A serine at the start of a helix is the landmark of this site: in acyl carrier proteins, it is where the phosphopantetheine arm attaches. The target is the acyl carrier protein of Azohydromonas lata, and the binder is a nanobody, numbered sequentially along its chain. All structures and outcomes here are computed, not measured.

Target: MSSAGMQSCGHNEDGVEAGVEEIFREVLMAPALTLEPQMVTGDHERWDSMANVEILLACEARWGIEFRFAEIDAIRSVGDLVRAIRMARSRR

Starting nanobody: QVQLVESGGGSVQAGGSLRLSCAASGYTDGSNVRAWFRQAPGKGDERVAVILTGRGKTNYADSVKGRFTISQDNAKNTVYLQMNSLKPEDTALYYCASLEPGEFFSFDMNWGQGTQVTVSS

Structure prediction before any mutation:
Amino acid sequence: MSSAGMQSCGHNEDGVEAGVEEIFREVLMAPALTLEPQMVTGDHERWDSMANVEILLACEARWGIEFRFAEIDAIRSVGDLVRAIRMARSRR
Amino acid sequence: QVQLVESGGGSVQAGGSLRLSCAASGYTDGSNVRAWFRQAPGKGDERVAVILTGRGKTNYADSVKGRFTISQDNAKNTVYLQMNSLKPEDTALYYCASLEPGEFFSFDMNWGQGTQVTVSS
Repeated sequence: MSSAGMQSCGHNEDGVEAGVEEIFREVLMAPALTLEPQMVTGDHERWDSMANVEILLACEARWGIEFRFAEIDAIRSVGDLVRAIRMARSRR
Repeated sequence: QVQLVESGGGSVQAGGSLRLSCAASGYTDGSNVRAWFRQAPGKGDERVAVILTGRGKTNYADSVKGRFTISQDNAKNTVYLQMNSLKPEDTALYYCASLEPGEFFSFDMNWGQGTQVTVSS
């Protein structure tokens, strides 16, 4: 269920997965963090609702995108976030 | 549950300034996300400015950077939008929002009714 988005993208060459991991490490102050697609809010002690907003804004700045409200509502996991970034980039 | 009331809109000539206010009630104190959006005729909604109240971080649309400033008065549960060097293209219905966390990355948005800003050349 949650892993389908990561498999459908399969594009480590676009730098999205690595960039998202860098953003999480910075926002959560967790330089050793390794992201997995199934991870959700609360899987790290600093990962709360405010961190989520900071992560979304950092993603927008990093890739020059703006998430639509419906896209934000659909993000349930790290994998969903990666997919949402790729979709928003392709809309430009 | 959260009620948002905007004020401070009006008419101004290009180059002028306005300050919008958005007071919140029913709000549980703590780290929250507040934002200003605008709706211009014939255009979709534009996110103008965001403030993360607990962390003090702000974000702005490119179209307003350097001219608009979002700020907060935490004691009054109020956020402000200082708008300087106004242009006719800034004419819009301005409304504030608060983001209430949902599950995962989702958020429930609460909206005010908006305040009209009209900038004449």

Each variant mutates the baseline, the best binder so far, and is compared with it.

Problem: Rate R55->V as positive, negative or null for predicted affinity.

Solution: Negative, most likely. In CDR2, R55 forms salt bridges with target D48 and E54 and rests against target M50. The valine variant cannot be placed reliably, plausibly because a short, uncharged side chain cannot pair with those acids.

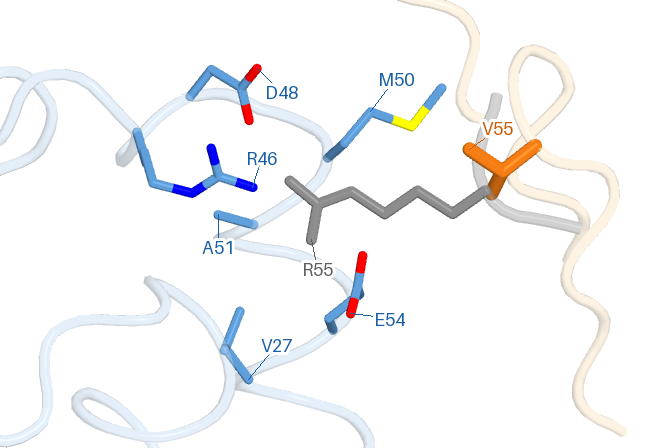
R55->V near target D48, M50 and E54, with the old side chain gray, the new one orange and target residues blue. In every panel, a dashed line is a polar contact in that particular model; the text counts only contacts that most of the models share.

Problem: Suppose N32->V/L52->F/F107->S were introduced. What would happen to predicted binding?

Solution: It would probably weaken. N32 in CDR1 only grazes target M50, but L52 in CDR2 lies against target M50, V53 and E54, and F107 in CDR3 covers target V53 and I72. The variant's placement is uncertain. Serine may leave that greasy surface uncovered, though no mutation can be singled out.

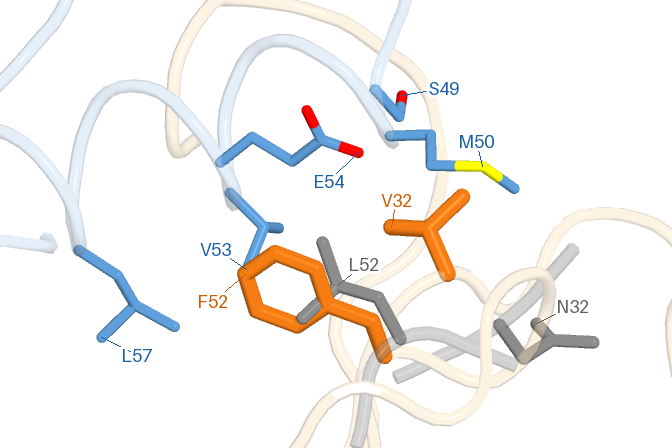
L52->F and N32->V near target M50, V53 and E54.

Problem: Is F105->W predicted to be affinity-enhancing, affinity-reducing or affinity-neutral?

Solution: Affinity-enhancing, in the prediction. F105 in CDR3 sits among target W47, N52, L56 and I75. Tryptophan keeps these neighbors and also reaches target F24, I55, R76 and L81, so the larger ring seems to fill a mostly hydrophobic pocket better. This apparently outweighs losing a backbone hydrogen bond to target I75 and some CDR2 contact with target M50 and V53. W105 joins the baseline.

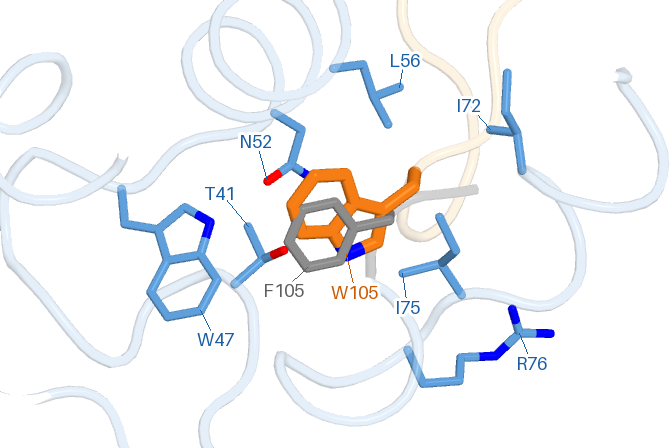
F105->W among target W47, N52, L56 and I75.

Problem: Would dropping L52->F/R55->D/F104->W mean missing a better predicted binder?

Solution: No, binding is expected to decline. In the baseline, L52 touches target E54 and R55 pairs with it, while F104 leans on target R76 and makes a backbone hydrogen bond to target N52. No dependable complex emerges. Aspartate could repel the acid that arginine attracted, but the enlarged side chains may also contribute.

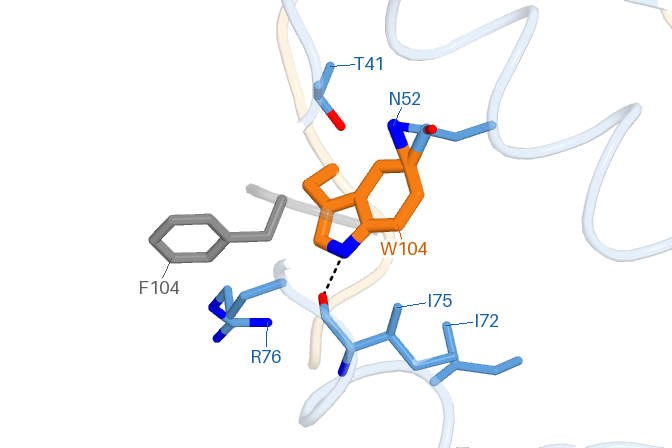
F104->W near target N52, I75 and R76.

Problem: How does R55->N/W105->F/S106->D rate for predicted affinity?

Solution: Strongly negative, most likely. The variant removes the charge that pairs with target E54, shrinks the pocket ring, and replaces a serine hydrogen-bonded to target D73 with another acid. Any of these could hurt, and the uncertain docking cannot separate them.

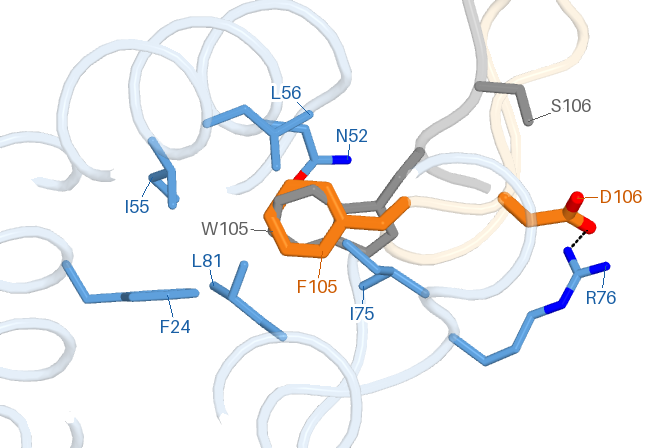
W105->F and S106->D, with target F24, I55, L56 and I75.

Problem: Suppose the baseline acquired M109->K. How would predicted binding respond?

Solution: It would probably weaken greatly. M109 in CDR3 lies against target F69, a natural partner for a flexible, nonpolar side chain. The variant has no trustworthy placement. Perhaps this version of the loop accommodates a charge poorly, but the contacts do not settle it.

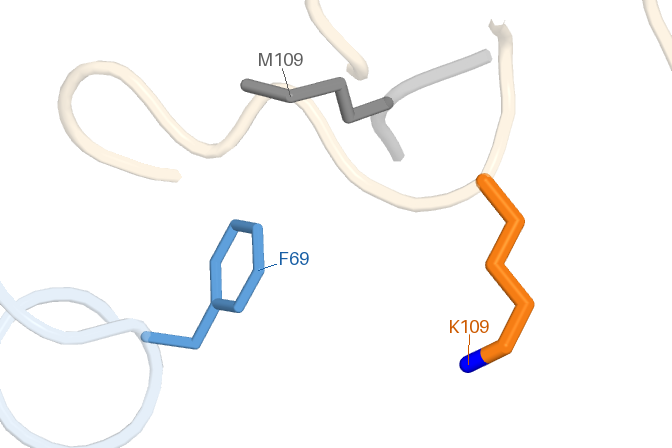
M109->K beside target F69, with the two designs superimposed.

Problem: Categorise L52->F/K57->Y/P101->L by its expected effect on affinity.

Solution: Strongly affinity-reducing, as modelled. In the baseline, L52 meets target E54, K57 brushes target E26 and E54, and P101 rests on target S49 and M50. The variant finds no convincing fit. Extra bulk, or losing proline's restraint on CDR3, could be responsible.

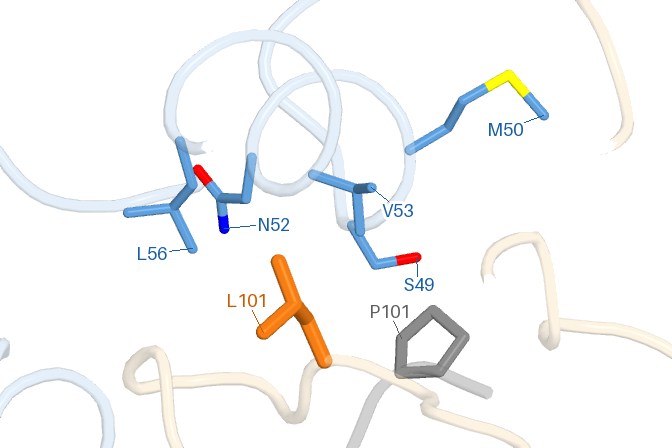
P101->L near target S49, M50 and V53.

Problem: If E100->K/F104->T/W105->F were set aside, would a better predicted binder be lost?

Solution: No, predicted binding falls. E100 has no lasting target partner, whereas F104 contacts target R76 and W105 fills the pocket. Shrinking both aromatic residues plausibly weakens the loop's hold, although the new arrangement is unresolved and the charge reversal may matter too.

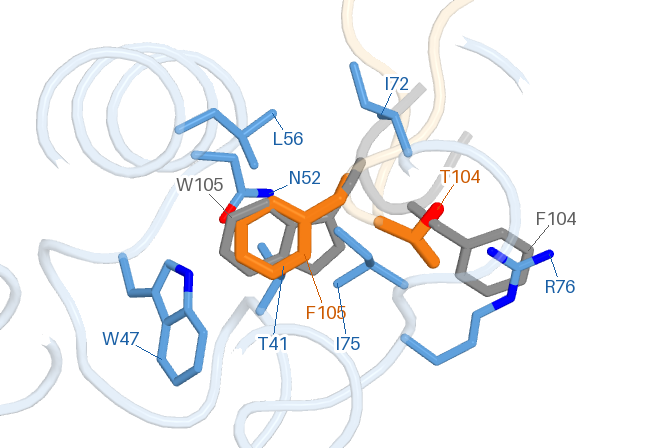
W105->F and F104->T near target W47, N52 and R76.

Problem: Rate E103->P for its predicted effect on affinity.

Solution: Null, most likely. Neither residue at this CDR3 position touches the target consistently. Elsewhere, K57 gains a salt bridge to target E26, while W105 loses target R76 and M109 loses target F69. These shifts may cancel, and the baseline stays.

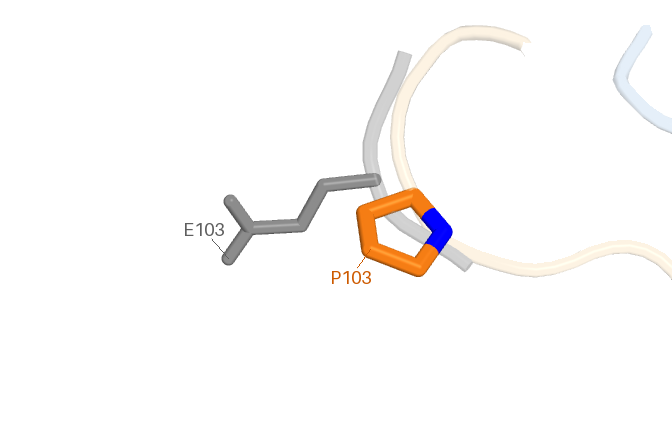
E103->P, with no target residue close enough to be drawn.

Problem: What would S31->N/L52->F/F107->N do to predicted binding?

Solution: It would probably weaken it. S31 skims target M50, L52 touches target E54, and F107 lies across target F69 and I72. Polar asparagine seems a poor match for that last pair, but the complex is uncertain and L52->F again confounds the comparison.

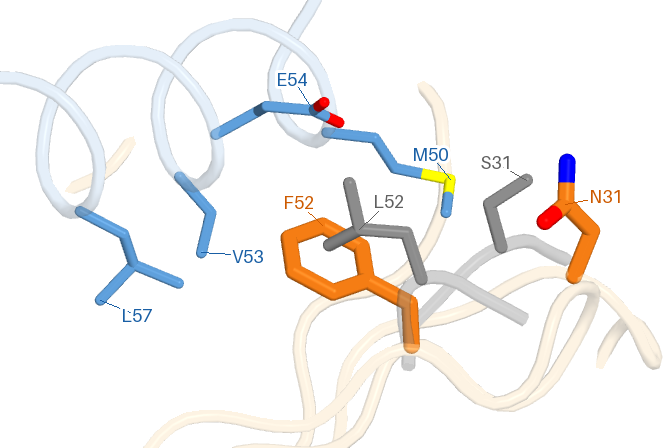
L52->F and S31->N near target M50, V53 and E54.

Problem: Classify the predicted effect of L99->F/G102->L/M109->K on affinity.

Solution: Strongly affinity-enhancing, by prediction. L99 only grazes target V53, whereas F99 settles against target F69. L102 lightly touches target S49, where glycine has no steady partner. K109 keeps methionine's contact with target F69 and adds a salt bridge to target D73. F107 leaves target F69 and I72, while L52 gains target V53 and R55 gains target M50 and A51.

Since M109->K alone fares much worse, its setting evidently matters. F99 may support an arrangement that lets lysine reach the acid, but no variant isolates this. All three mutations enter the baseline.

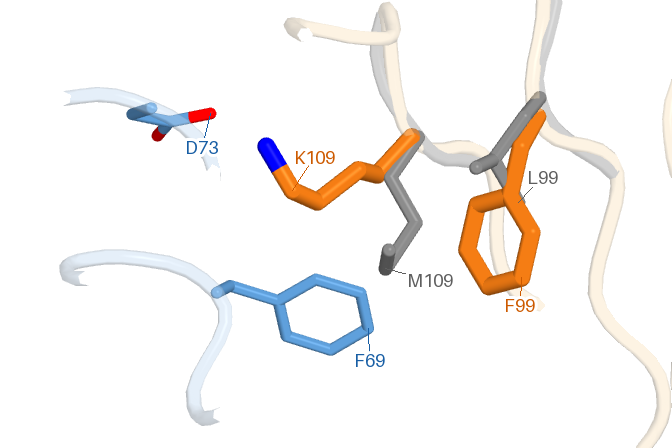
M109->K and L99->F beside target F69 and D73, with the two designs superimposed.

Problem: Would discarding L102->G/W105->F/K109->M sacrifice a better predicted binder?

Solution: No, binding is expected to drop sharply. Position 102 still grazes target S49, but F105 retains only target N52, L56 and I75, and M109 keeps target F69 without the bridge to D73. F107 regains target I72. A less filled pocket and a lost charge pair probably account for the decline.

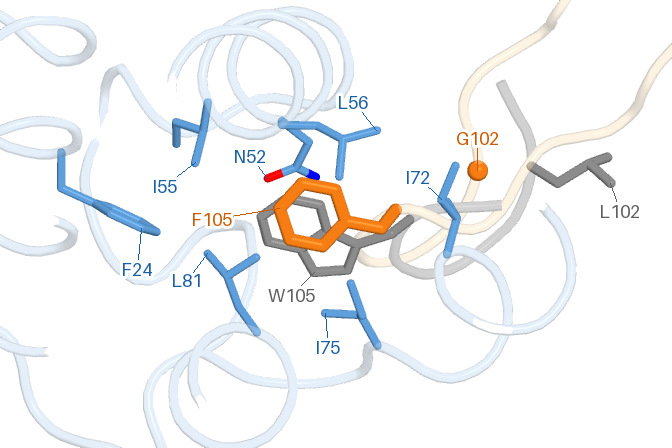
W105->F and L102->G, with target F24, I55, L56 and I75.

Problem: On the current baseline, is E103->P positive, negative or null for predicted affinity?

Solution: Negative, most likely. Position 103 still has no steady partner, but R55 loses target A51 and W105 loses target R76. Proline may subtly reshape the loop, this time without a compensating contact.

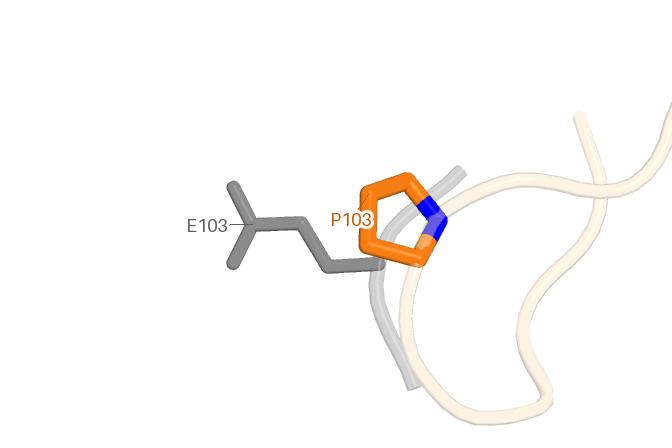
E103->P, again with no target residue near enough to show.

Problem: Suppose V50->R/L52->M/P101->R were introduced. What is expected for binding?

Solution: It would probably weaken greatly. V50 has no regular target contact, L52 lies on target V53 and E54, and P101 meets target S49. The variant cannot be positioned with confidence. Long, charged arginines may crowd the interface, though the contacts cannot confirm it.

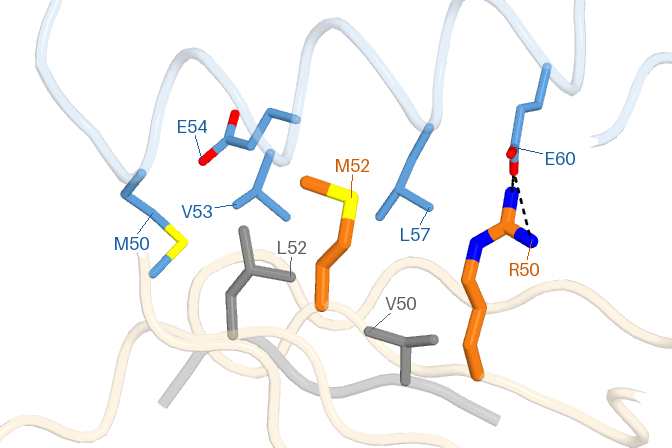
L52->M and V50->R near target V53, E54, L57 and E60.

Problem: Which predicted affinity category fits L52->K/R55->Y/F104->Q?

Solution: Strongly affinity-reducing, in the model. K52 bridges to target E54 and touches target M50 but gives up target V53. Y55 loses all of arginine's contacts, including the bridges to target D48 and E54, and framework R47 loses its bridge to target E60. Q104 preserves phenylalanine's contacts with target N52 and R76. This points toward CDR2, where relocating the positive charge seems not to replace R55.

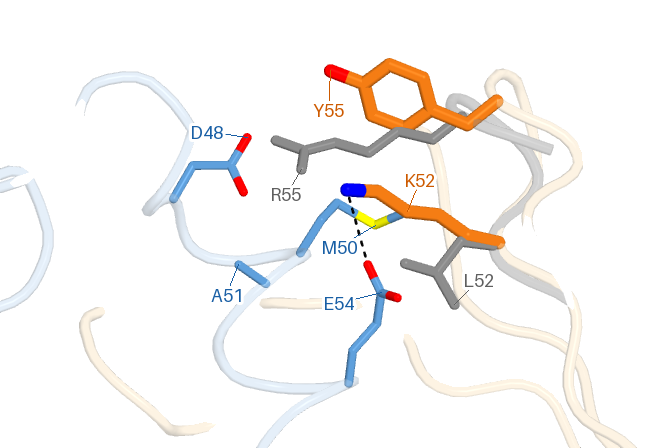
L52->K and R55->Y near target D48, M50 and E54, with the two designs superimposed.

Problem: Would leaving out L52->S mean missing a better predicted binder?

Solution: No, modelled binding declines. Serine hydrogen-bonds to target E54 but loses leucine's contact with target V53. V33 and R55 both lose target M50, and R55 loses its bridge to target D48. Despite new contacts from R47 to target E66 and V50 to target L57, leucine appears to seat this region better.

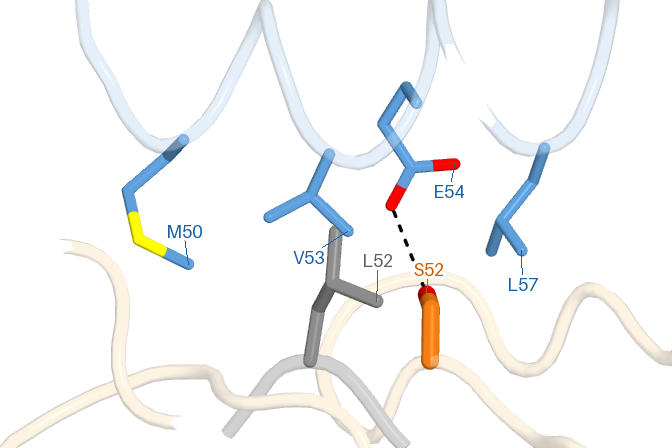
L52->S near target M50, V53 and E54.

The best design carries L99->F/G102->L/F105->W/M109->K. It is predicted to bind far better than the starting nanobody, with a confidently modelled interface.

Final nanobody: QVQLVESGGGSVQAGGSLRLSCAASGYTDGSNVRAWFRQAPGKGDERVAVILTGRGKTNYADSVKGRFTISQDNAKNTVYLQMNSLKPEDTALYYCASFEPLEFWSFDKNWGQGTQVTVSS

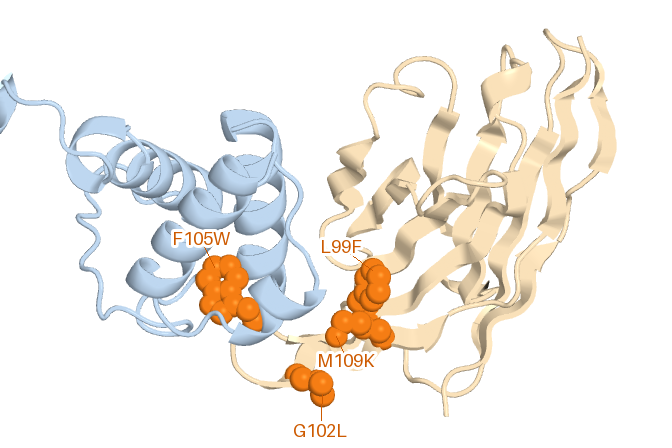
The final complex, with the target pale blue, the binder pale orange and side chains that differ from the start as orange spheres.

For this target, the predictions favor tryptophan at binder position 105, filling the pocket lined by target F24, W47, I55, L56 and I75. They favor arginine at 55, facing target D48 and E54, and leucine at 52, against target V53. Around target F69 and D73, they favor F99 and K109 as a set with L102, alongside the hydrogen bond from S106. Binder P101, F104 and F107 also contact the target, though none is tested alone.

The predictions discourage shrinking the pocket ring, removing the charge at 55 or making position 52 small and polar. They also argue against proline at 103 in the final loop, and against lysine at 109 without its accompanying mutations.